A cysteine just after the start of the chain was the most unusual residue of this site on the DnaK suppressor protein from Actinomycetes. It lay in an extended stretch rich in valine, while most of the remaining site was helical, with alanines and leucines set among charged side chains.

Target sequence: MRPCGVEARLVVMEHHPSAPLLDERRRALLDELARVDGELRTVREAKTDGTDDDEHDPEGATMSTQWSHATGLRSAVVLQLEEVDGALARIAAGTYGTCTRCGRPISAGRLEARPSAPLCIDCARGTTG

The binder was a nanobody of 118 residues, numbered here sequentially along the chain and not by an antibody scheme.

Starting nanobody: QVQLVESGGGLVQPGGSLRLSCAASGFTSTYYMDIWVRQAPGKGPEWIAYIFTSGSTYRDDSTKGRFTISRDNAKNTLYLQMTSLKPEDTALYYCARLDILDSRKSYRGPGTQVTVSS

This is the structural model for those sequences.
């Protein structure tokens, strides 16, 4: 028997036709995340570069707005990453193309347009109501 | 330093219910996917369900809705609610956490045994 205690590895179906498109989208989202994290770091560094001496600076309000905007953008990028990684996990589990809410097939046209889609069109419309 | 520890397994009769828990500690990432996996003797690992930091979930069709994943963020604890248990559900159940940003950083616990037998 193999020793227990080795980290579990994800089982990925390497030859699934949607995997390359999802991997490409994932890489693009990681690049976006890196840019947003760079913006957050730049805003943080600007606060430590002597601007702490002026507590009534109108640019201080502008920096707070920049921080809030960048953190919101970061959250949006992470949600998109979660959708893509969820689709890759469904490929690994052998359930890609099945609506995660109702269990019915997601149409081929919907998956062609949005390979990462977790829901069939009917369930996607229901989430808006 | 990071830890995942499962509990709640045991011997149960067919038709019974169990709630598995997975306590997480030592993790610093806020962007991850938590997974329940089972492995029966002589079989490969089988993904049961997963949940993201956002709360988005999925469960495997093979359980036909009998298993539900959830998480309590205040307790940093993952759950698997199992109902209508069958002998074929007998397996070692373990949780895993995958770092969304780096798939090589995946972690699993030692697991908790579930045995469904008369």
């Amino acid at each position: 028997m193999r020793p227990c205690g080795v980290e579990a590895r994800l089982v990925v179906m390497e030859h699934h036709p949607s995997a390359p498109l999802l991997d490409e989208r994932r890489r693009a989202l990681l690049d976006e995340l890196a840019r947003v994290d760079g913006e957050l770091r730049t805003v943080r560094e600007a606060k430590t570069d002597g601007t702490d001496d002026d507590e009534h600076d109108p640019e201080g309000a502008t920096m707070s707005t920049q921080w809030s905007h960048a953190t919101g953008l970061r959250s949006a990028v992470v949600l998109q990453l979660e959708e893509v990684d969820g689709a890759l996990a469904r490929i690994a589990a052998g359930t890609y193309g099945t609506c995660t809410r109702c269990g019915r097939p997601i149409s081929a046209g919907r998956l062609e347009a949005r390979p990462s889609a977790p829901l069939c069109i009917d369930c996607a419309r229901g989430t808006t109501g | 330093q990071v830890q995942l520890v499962e509990s709640g397994g045991g011997l149960v009769q067919p038709g019974g219910s169990l709630r598995l828990s997975c306590a997480a500690s030592g993790f610093t990432s806020t962007y991850y996917m938590d997974i329940w996996v089972r492995q029966a003797p002589g079989k490969g690992p089988e993904w049961i369900a997963y949940i993201f930091t956002s709360g988005s979930t999925y469960r495997d069709d093979s359980t036909k809705g009998r298993f539900t994943i959830s998480r309590d963020n205040a307790k940093n604890t993952l759950y698997l609610q199992m109902t209508s248990l069958k002998p074929e559900d007998t397996a070692l159940y373990y949780c895993a956490r995958l770092d969304i940003l780096d798939s090589r950083k995946s972690y699993r616990g030692p697991g908790t045994q579930v045995t469904v037998s008369s």

All the structures were computational predictions, and every effect was calculated from the modelled interface, with nothing measured. Each variant was built on and compared with the template, meaning the best design up to that point.

## Variant 1: Tyr50Asn and Ile100Val

Tyr50Asn exchanged an aromatic ring in the binder's CDR2 for a small amide, and Ile100Val shortened a CDR3 side chain. The starting design had no reliable placement on the target, so neither old residue had known partners. The pair was predicted to bind more weakly. This variant could not be placed reliably either, leaving no contacts to explain the drop.

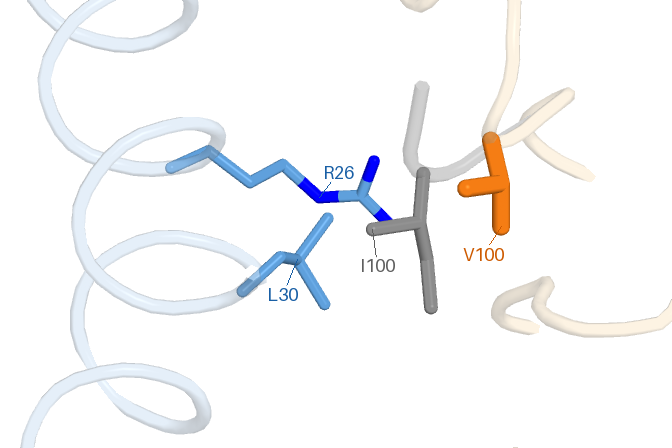
Ile100Val near target Arg26 and Leu30, with the old binder laid onto the new pose, the old side chain in gray, the new one in orange and target residues in blue. Here and below, any dashes link polar atoms that lie close in one sampled model; some don't hold up in repeat predictions, and the text doesn't count them.

## Variant 2: Tyr50Glu

Binder Tyr50, still without defined contacts, became a negatively charged glutamate. This replacement was expected to hurt. The binding mode stayed uncertain, but as a single change it suggested that position 50 preferred an aromatic ring to a flexible acid.

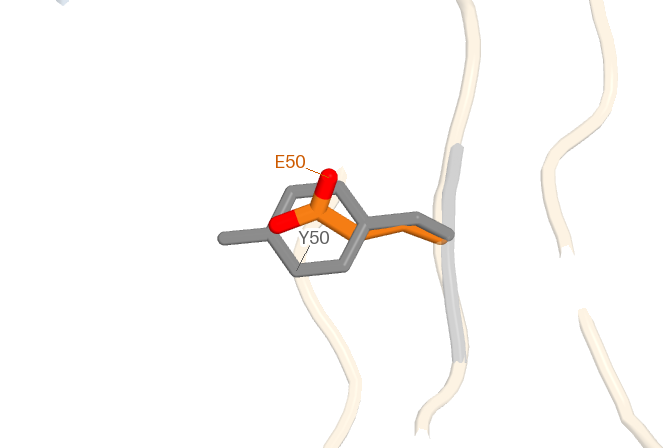
Tyr50Glu, with the old binder laid onto the new pose and no target residue close enough to be drawn.

## Variant 3: Phe52Leu

Phe52Leu kept a CDR2 position hydrophobic while removing its ring, whose partners were unknown in the starting design. The result was a poorer predicted binder. No dependable complex emerged, so it was only an inference that the size or flat face of phenylalanine mattered beyond its hydrophobicity.

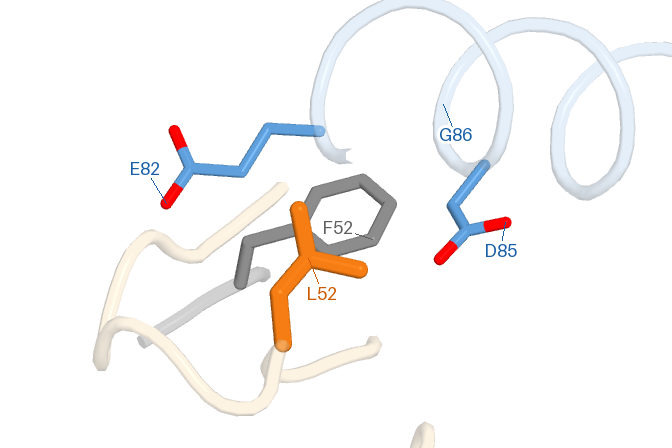
Phe52Leu beside target Glu82, Asp85 and Gly86.

## Variant 4: Tyr50Asn and Ser54Gly

Tyr50Asn was paired here with Ser54Gly, which removed a hydroxyl side chain from CDR2. Neither original residue had assignable contacts. Together the replacements were predicted to be deleterious. The nanobody's position remained unresolved, and the cost of losing the ring could not be separated from that of losing the serine.

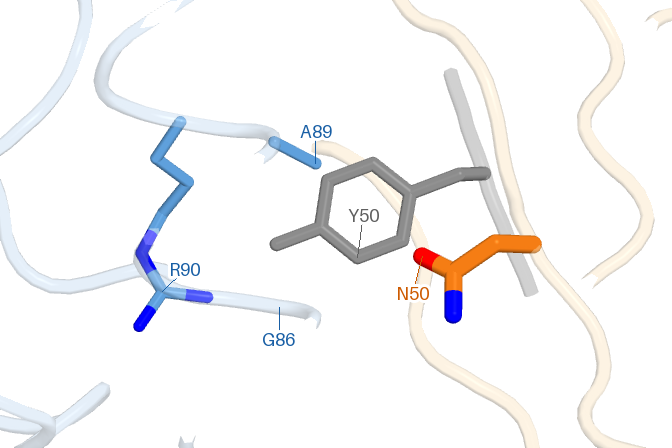
Tyr50Asn with target Gly86, Ala89 and Arg90.

## Variant 5: Tyr50Asn and Tyr58Arg

Two CDR2 tyrosines with no established partners were replaced, one by asparagine and the other by a positively charged arginine. The variant was expected to be a weaker binder, and the starting design remained the template. Loss of aromatic surface was a plausible cause, though there was again no trustworthy interface to check it against.

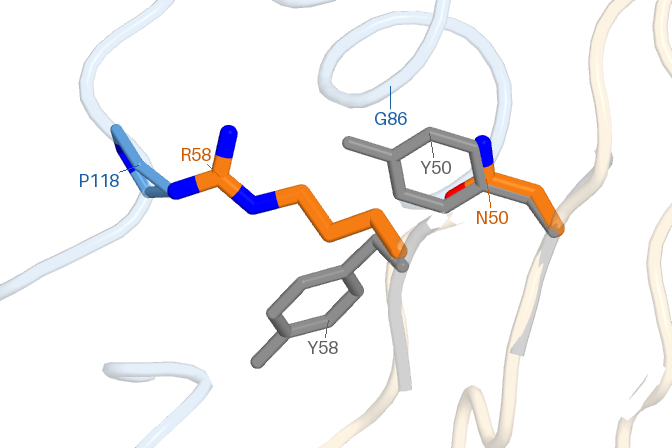
Tyr58Arg and Tyr50Asn near target Gly86 and Pro118, with the old binder laid onto the new pose.

## Variant 6: Tyr50Trp and Ser103Pro

Tyr50Trp enlarged the CDR2 ring, while Ser103Pro restricted the CDR3 backbone. The contacts of both old residues were undefined. This combination was predicted to bind more tightly, and both replacements entered the template.

The nanobody now had a credible position on the target. Its Trp50 lay against target Ala89, Arg90 and Ala93, while Pro103 only grazed target Arg26 and Leu30. Alanines leave a helix surface low and nonpolar, which probably suited a broad indole ring. Proline may also have helped by shaping the loop, so neither replacement could take sole credit.

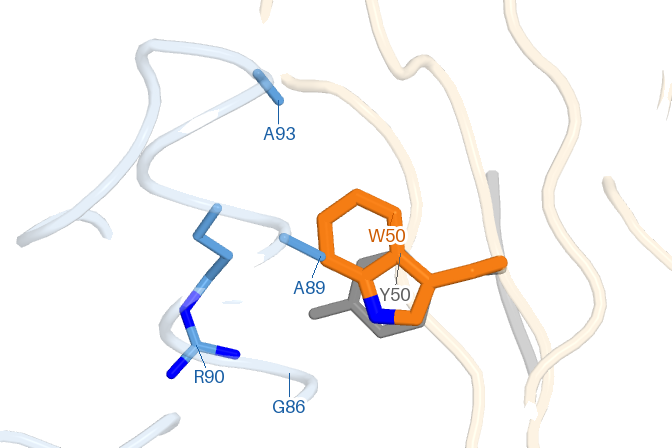
Tyr50Trp with target Gly86, Ala89, Arg90 and Ala93.

## Variant 7: Lys105Leu

In the binder's CDR3, Lys105 had no consistent contact with the target, and Lys105Leu made it hydrophobic. Predicted binding became much weaker. The complex could no longer be modelled with confidence. Direct contacts did not explain this, although the lysine may have supported the loop's shape or suited a position facing water.

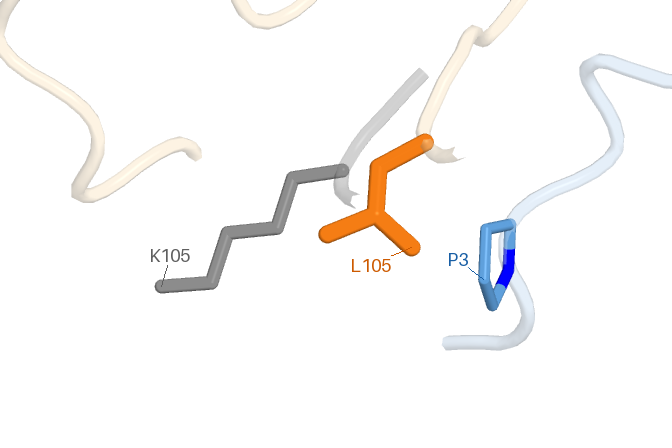
Lys105Leu near target Pro3.

## Variant 8: Leu98Pro and Tyr107Phe

These replacements sat near opposite ends of CDR3: Leu98Pro constrained the backbone and Tyr107Phe removed a ring hydroxyl. Neither old residue touched the target consistently. The variant was a far better predicted binder and became the template.

The nanobody shifted on the target, and Phe107 came to rest against target Glu7, while Pro98 had no steady partner. In CDR1, Thr30 gained a hydrogen bond to target Arg74. Binder Tyr31 packed against target Leu81 and hydrogen-bonded to its backbone, as binder Ile100 lost contact with that leucine. Much of the benefit therefore seemed indirect, perhaps from a reshaped CDR3 letting CDR1 settle on the helix. The share of each replacement was unknown.

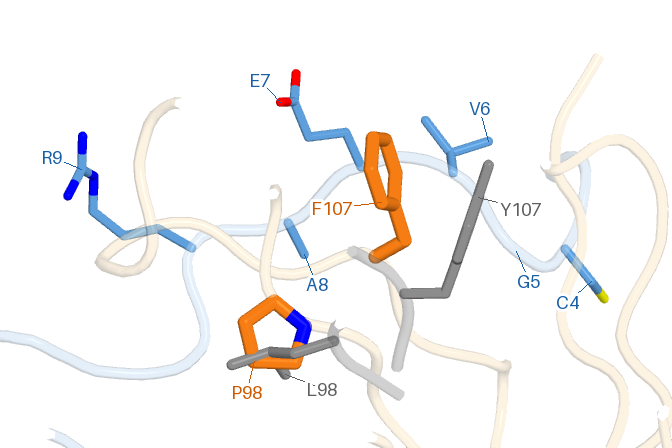
Tyr107Phe and Leu98Pro with the target stretch from Cys4 to Arg9.

## Variant 9: Asp102Tyr and Phe107Arg

Asp102Tyr placed a ring at a CDR3 position with no regular target contact, and Phe107Arg put a positive charge where phenylalanine had leaned on target Glu7. The pair was expected to hurt badly. Arginine beside glutamate might have suggested a salt bridge, but no reliable binding mode survived. Either the lost ring at 107 or the lost acid at 102 could have unsettled the loop.

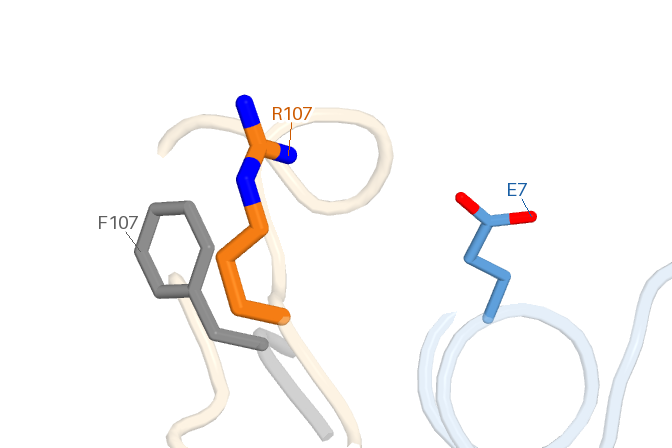
Phe107Arg beside target Glu7.

## Variant 10: Thr30Trp and Tyr31Ile

In CDR1, Thr30Trp replaced the residue that hydrogen-bonded to target Arg74. Tyr31Ile removed a tyrosine that nestled against target Leu33, Val78 and Leu81 and hydrogen-bonded to Asp85 and the Leu81 backbone. This variant was predicted to bind far more weakly, and its placement became uncertain.

Tyrosine had probably fitted this patch by offering a ring to the nonpolar residues and a hydroxyl to the polar rim. Isoleucine could not do both, though the bulky tryptophan next door may have been just as disruptive.

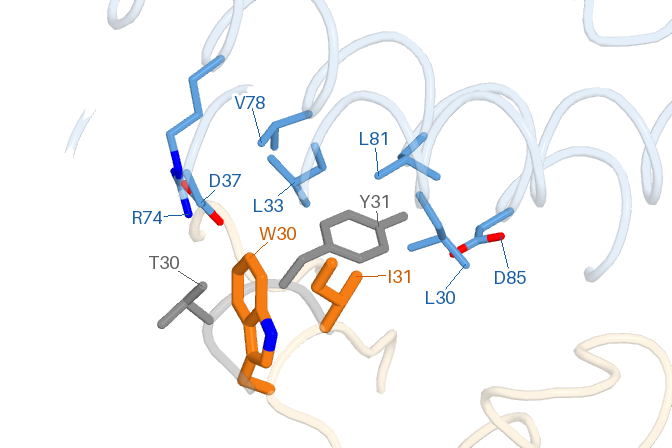
Tyr31Ile and Thr30Trp among target residues including Leu33, Arg74, Val78, Leu81 and Asp85.

## Variant 11: Trp50Tyr and Ile100Val

Trp50Tyr restored the original residue where the indole had covered target Ala89, Arg90 and Ala93. Ile100Val trimmed a residue that touched target Leu30 and hydrogen-bonded through its backbone to target Arg26. The outcome was a poorer predicted binder.

Val100 kept those interactions, whereas Tyr50 reached target Gly86 and Ala89 but no longer Arg90 or Ala93. Binder Met33 also lost touch with Ala89, and binder Tyr31 lost its bond to the target Leu81 backbone. The contacts pointed to the smaller ring as the likelier cause, without excluding the valine.

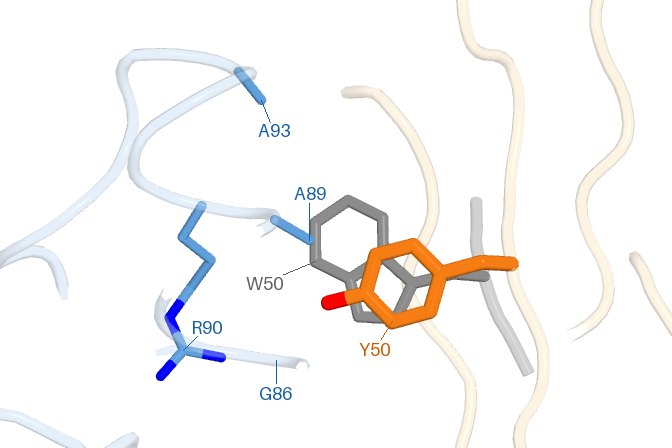
Trp50Tyr with target Gly86, Ala89, Arg90 and Ala93.

## Variant 12: Met33Leu

Binder Met33, in CDR1, rested on target Ala89 and was exchanged for a branched leucine. The replacement was predicted to be strongly deleterious. Leu33 made no lasting contact, and the nanobody moved. Its Tyr31 left target Leu33 and gained packing with target Glu82, while its Trp47 came away from target Ala89. Methionine's longer, flexible chain apparently filled a space that leucine could not occupy without disturbing its neighbours.

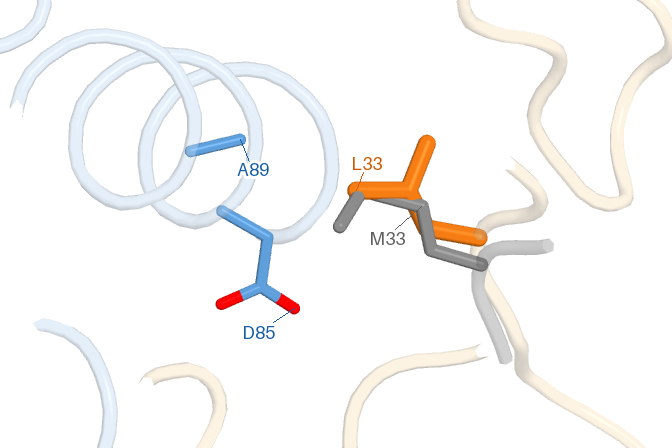
Met33Leu near target Asp85 and Ala89.

## Variant 13: Ser54Gly

This time Ser54Gly was made alone. The CDR2 serine had hydrogen-bonded to target Glu82 through both its backbone and its side chain. The variant was expected to be a much weaker binder. Gly54 retained only the backbone interaction, suggesting that the hydroxyl was important for holding the carboxylate. Extra loop flexibility may have added to the cost.

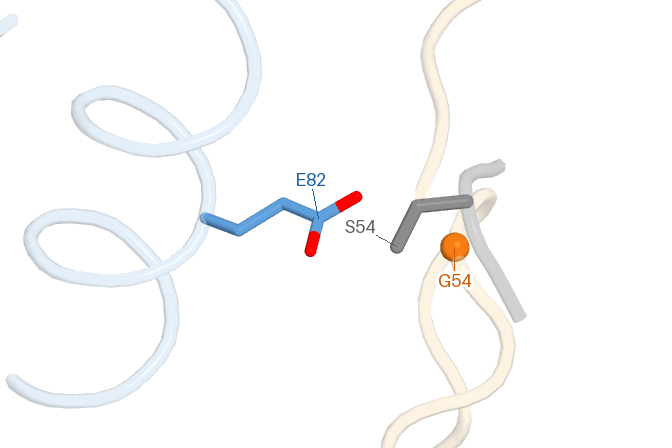
Ser54Gly beside target Glu82.

## Variant 14: Ser106Gly

Ser106Gly removed the side chain of a CDR3 serine that touched target Leu10 and paired backbone to backbone with target Ala8. This was predicted to be beneficial, and it was carried into the template.

Gly106 kept the Ala8 bond and gave up the Leu10 contact. In the binder's framework, Leu4 gained a backbone pairing with target Cys4, Trp47 hydrogen-bonded to the target Leu10 backbone, and Arg108 packed against target Val6. Binder Ser54 lost its backbone bond to target Glu82. Glycine's small size and conformational freedom may have let the target's N-terminal strand lie closer along the nanobody.

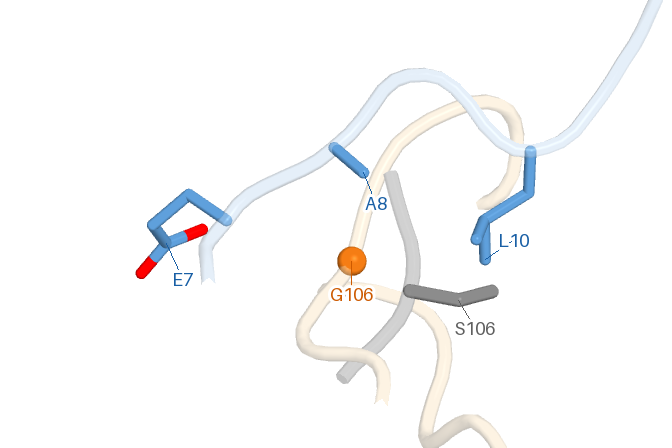
Ser106Gly with target Glu7, Ala8 and Leu10.

## Variant 15: Tyr58Arg and Asp99Ile

Tyr58Arg replaced a CDR2 ring that lay against target Arg90 and Thr100. Asp99Ile removed a CDR3 acid that just brushed target Arg26. The two were expected to hurt considerably.

Arg58 found no stable partner, and Ile99 made only glancing contact with target Glu7 and Arg26. Binder Leu4 lost its pairing with target Cys4, and binder Phe107 and Arg108 both left target Val6. Repulsion between the new arginine and target Arg90 was one possible cause, and a CDR3 disturbed by isoleucine was another.

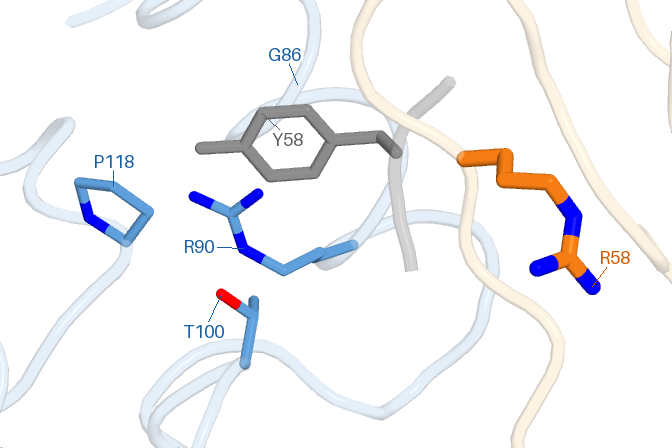
Tyr58Arg with target Gly86, Arg90, Thr100 and Pro118.

## Variant 16: Phe52Val

Phe52Val put a short, branched side chain in place of the CDR2 ring that lay across target Glu82 and Asp85. It gave a far poorer predicted binder, with no dependable placement. The ring had probably covered the carbon portions of those acidic side chains. Leucine had also fared worse here in the starting design, consistent with a need for a large, flat surface.

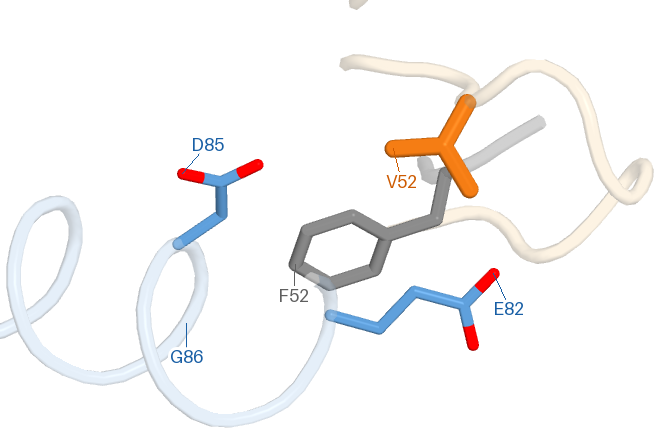
Phe52Val beside target Glu82, Asp85 and Gly86.

## The resulting design and what the predictions favored

The best design was variant 14, which carried Tyr50Trp, Leu98Pro, Ser103Pro, Ser106Gly and Tyr107Phe. It was predicted to bind far more tightly than the starting nanobody, and its interface was modelled with confidence.

Final nanobody: QVQLVESGGGLVQPGGSLRLSCAASGFTSTYYMDIWVRQAPGKGPEWIAWIFTSGSTYRDDSTKGRFTISRDNAKNTLYLQMTSLKPEDTALYYCARPDILDPRKGFRGPGTQVTVSS

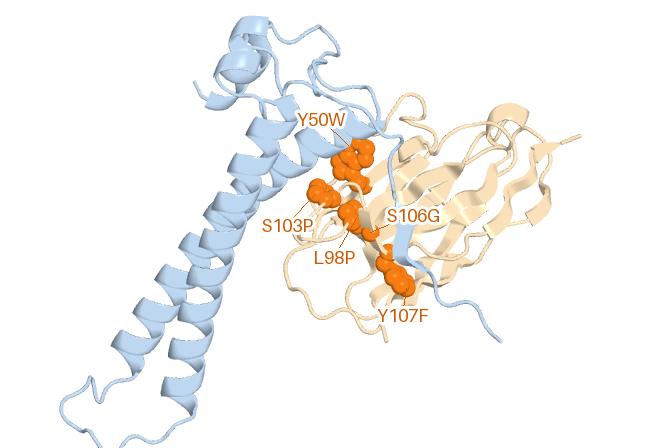
The whole final complex, with the target in pale blue, the binder in pale orange and side chains that differ from the start as orange spheres.

On the target's helices, the predictions favored broad aromatic side chains: binder Trp50 over target Ala89, Arg90 and Ala93, Phe52 across Glu82 and Asp85, Tyr58 against Arg90, and Tyr31 in the nonpolar patch around Leu81. Binder Met33 and Trp47 appeared to support this surface. Small hydroxyl residues served the charged edges, with binder Ser54 bonding to target Glu82 and binder Thr30 to target Arg74. Single replacements backed the preferences at 33, 52 and 54, while those at 30, 31 and 58, and for tryptophan over tyrosine at 50, rested on paired changes.

Along the target's N-terminal stretch, the predictions favored backbone pairing, with binder Leu4, Arg108, Gly106 and Arg104 meeting target Cys4, Val6, Ala8 and Leu10 respectively. Binder Arg104 also formed a salt bridge with target Asp23. The preferred CDR3 had glycine at 106, along with phenylalanine at 107 and prolines at 98 and 103, although the last three were never tested alone.

The predictions argued against shrinking or charging the interface aromatics, swapping binder Met33 for leucine, or removing the Ser54 hydroxyl. They also favored keeping binder Lys105, which mattered even without a steady contact of its own.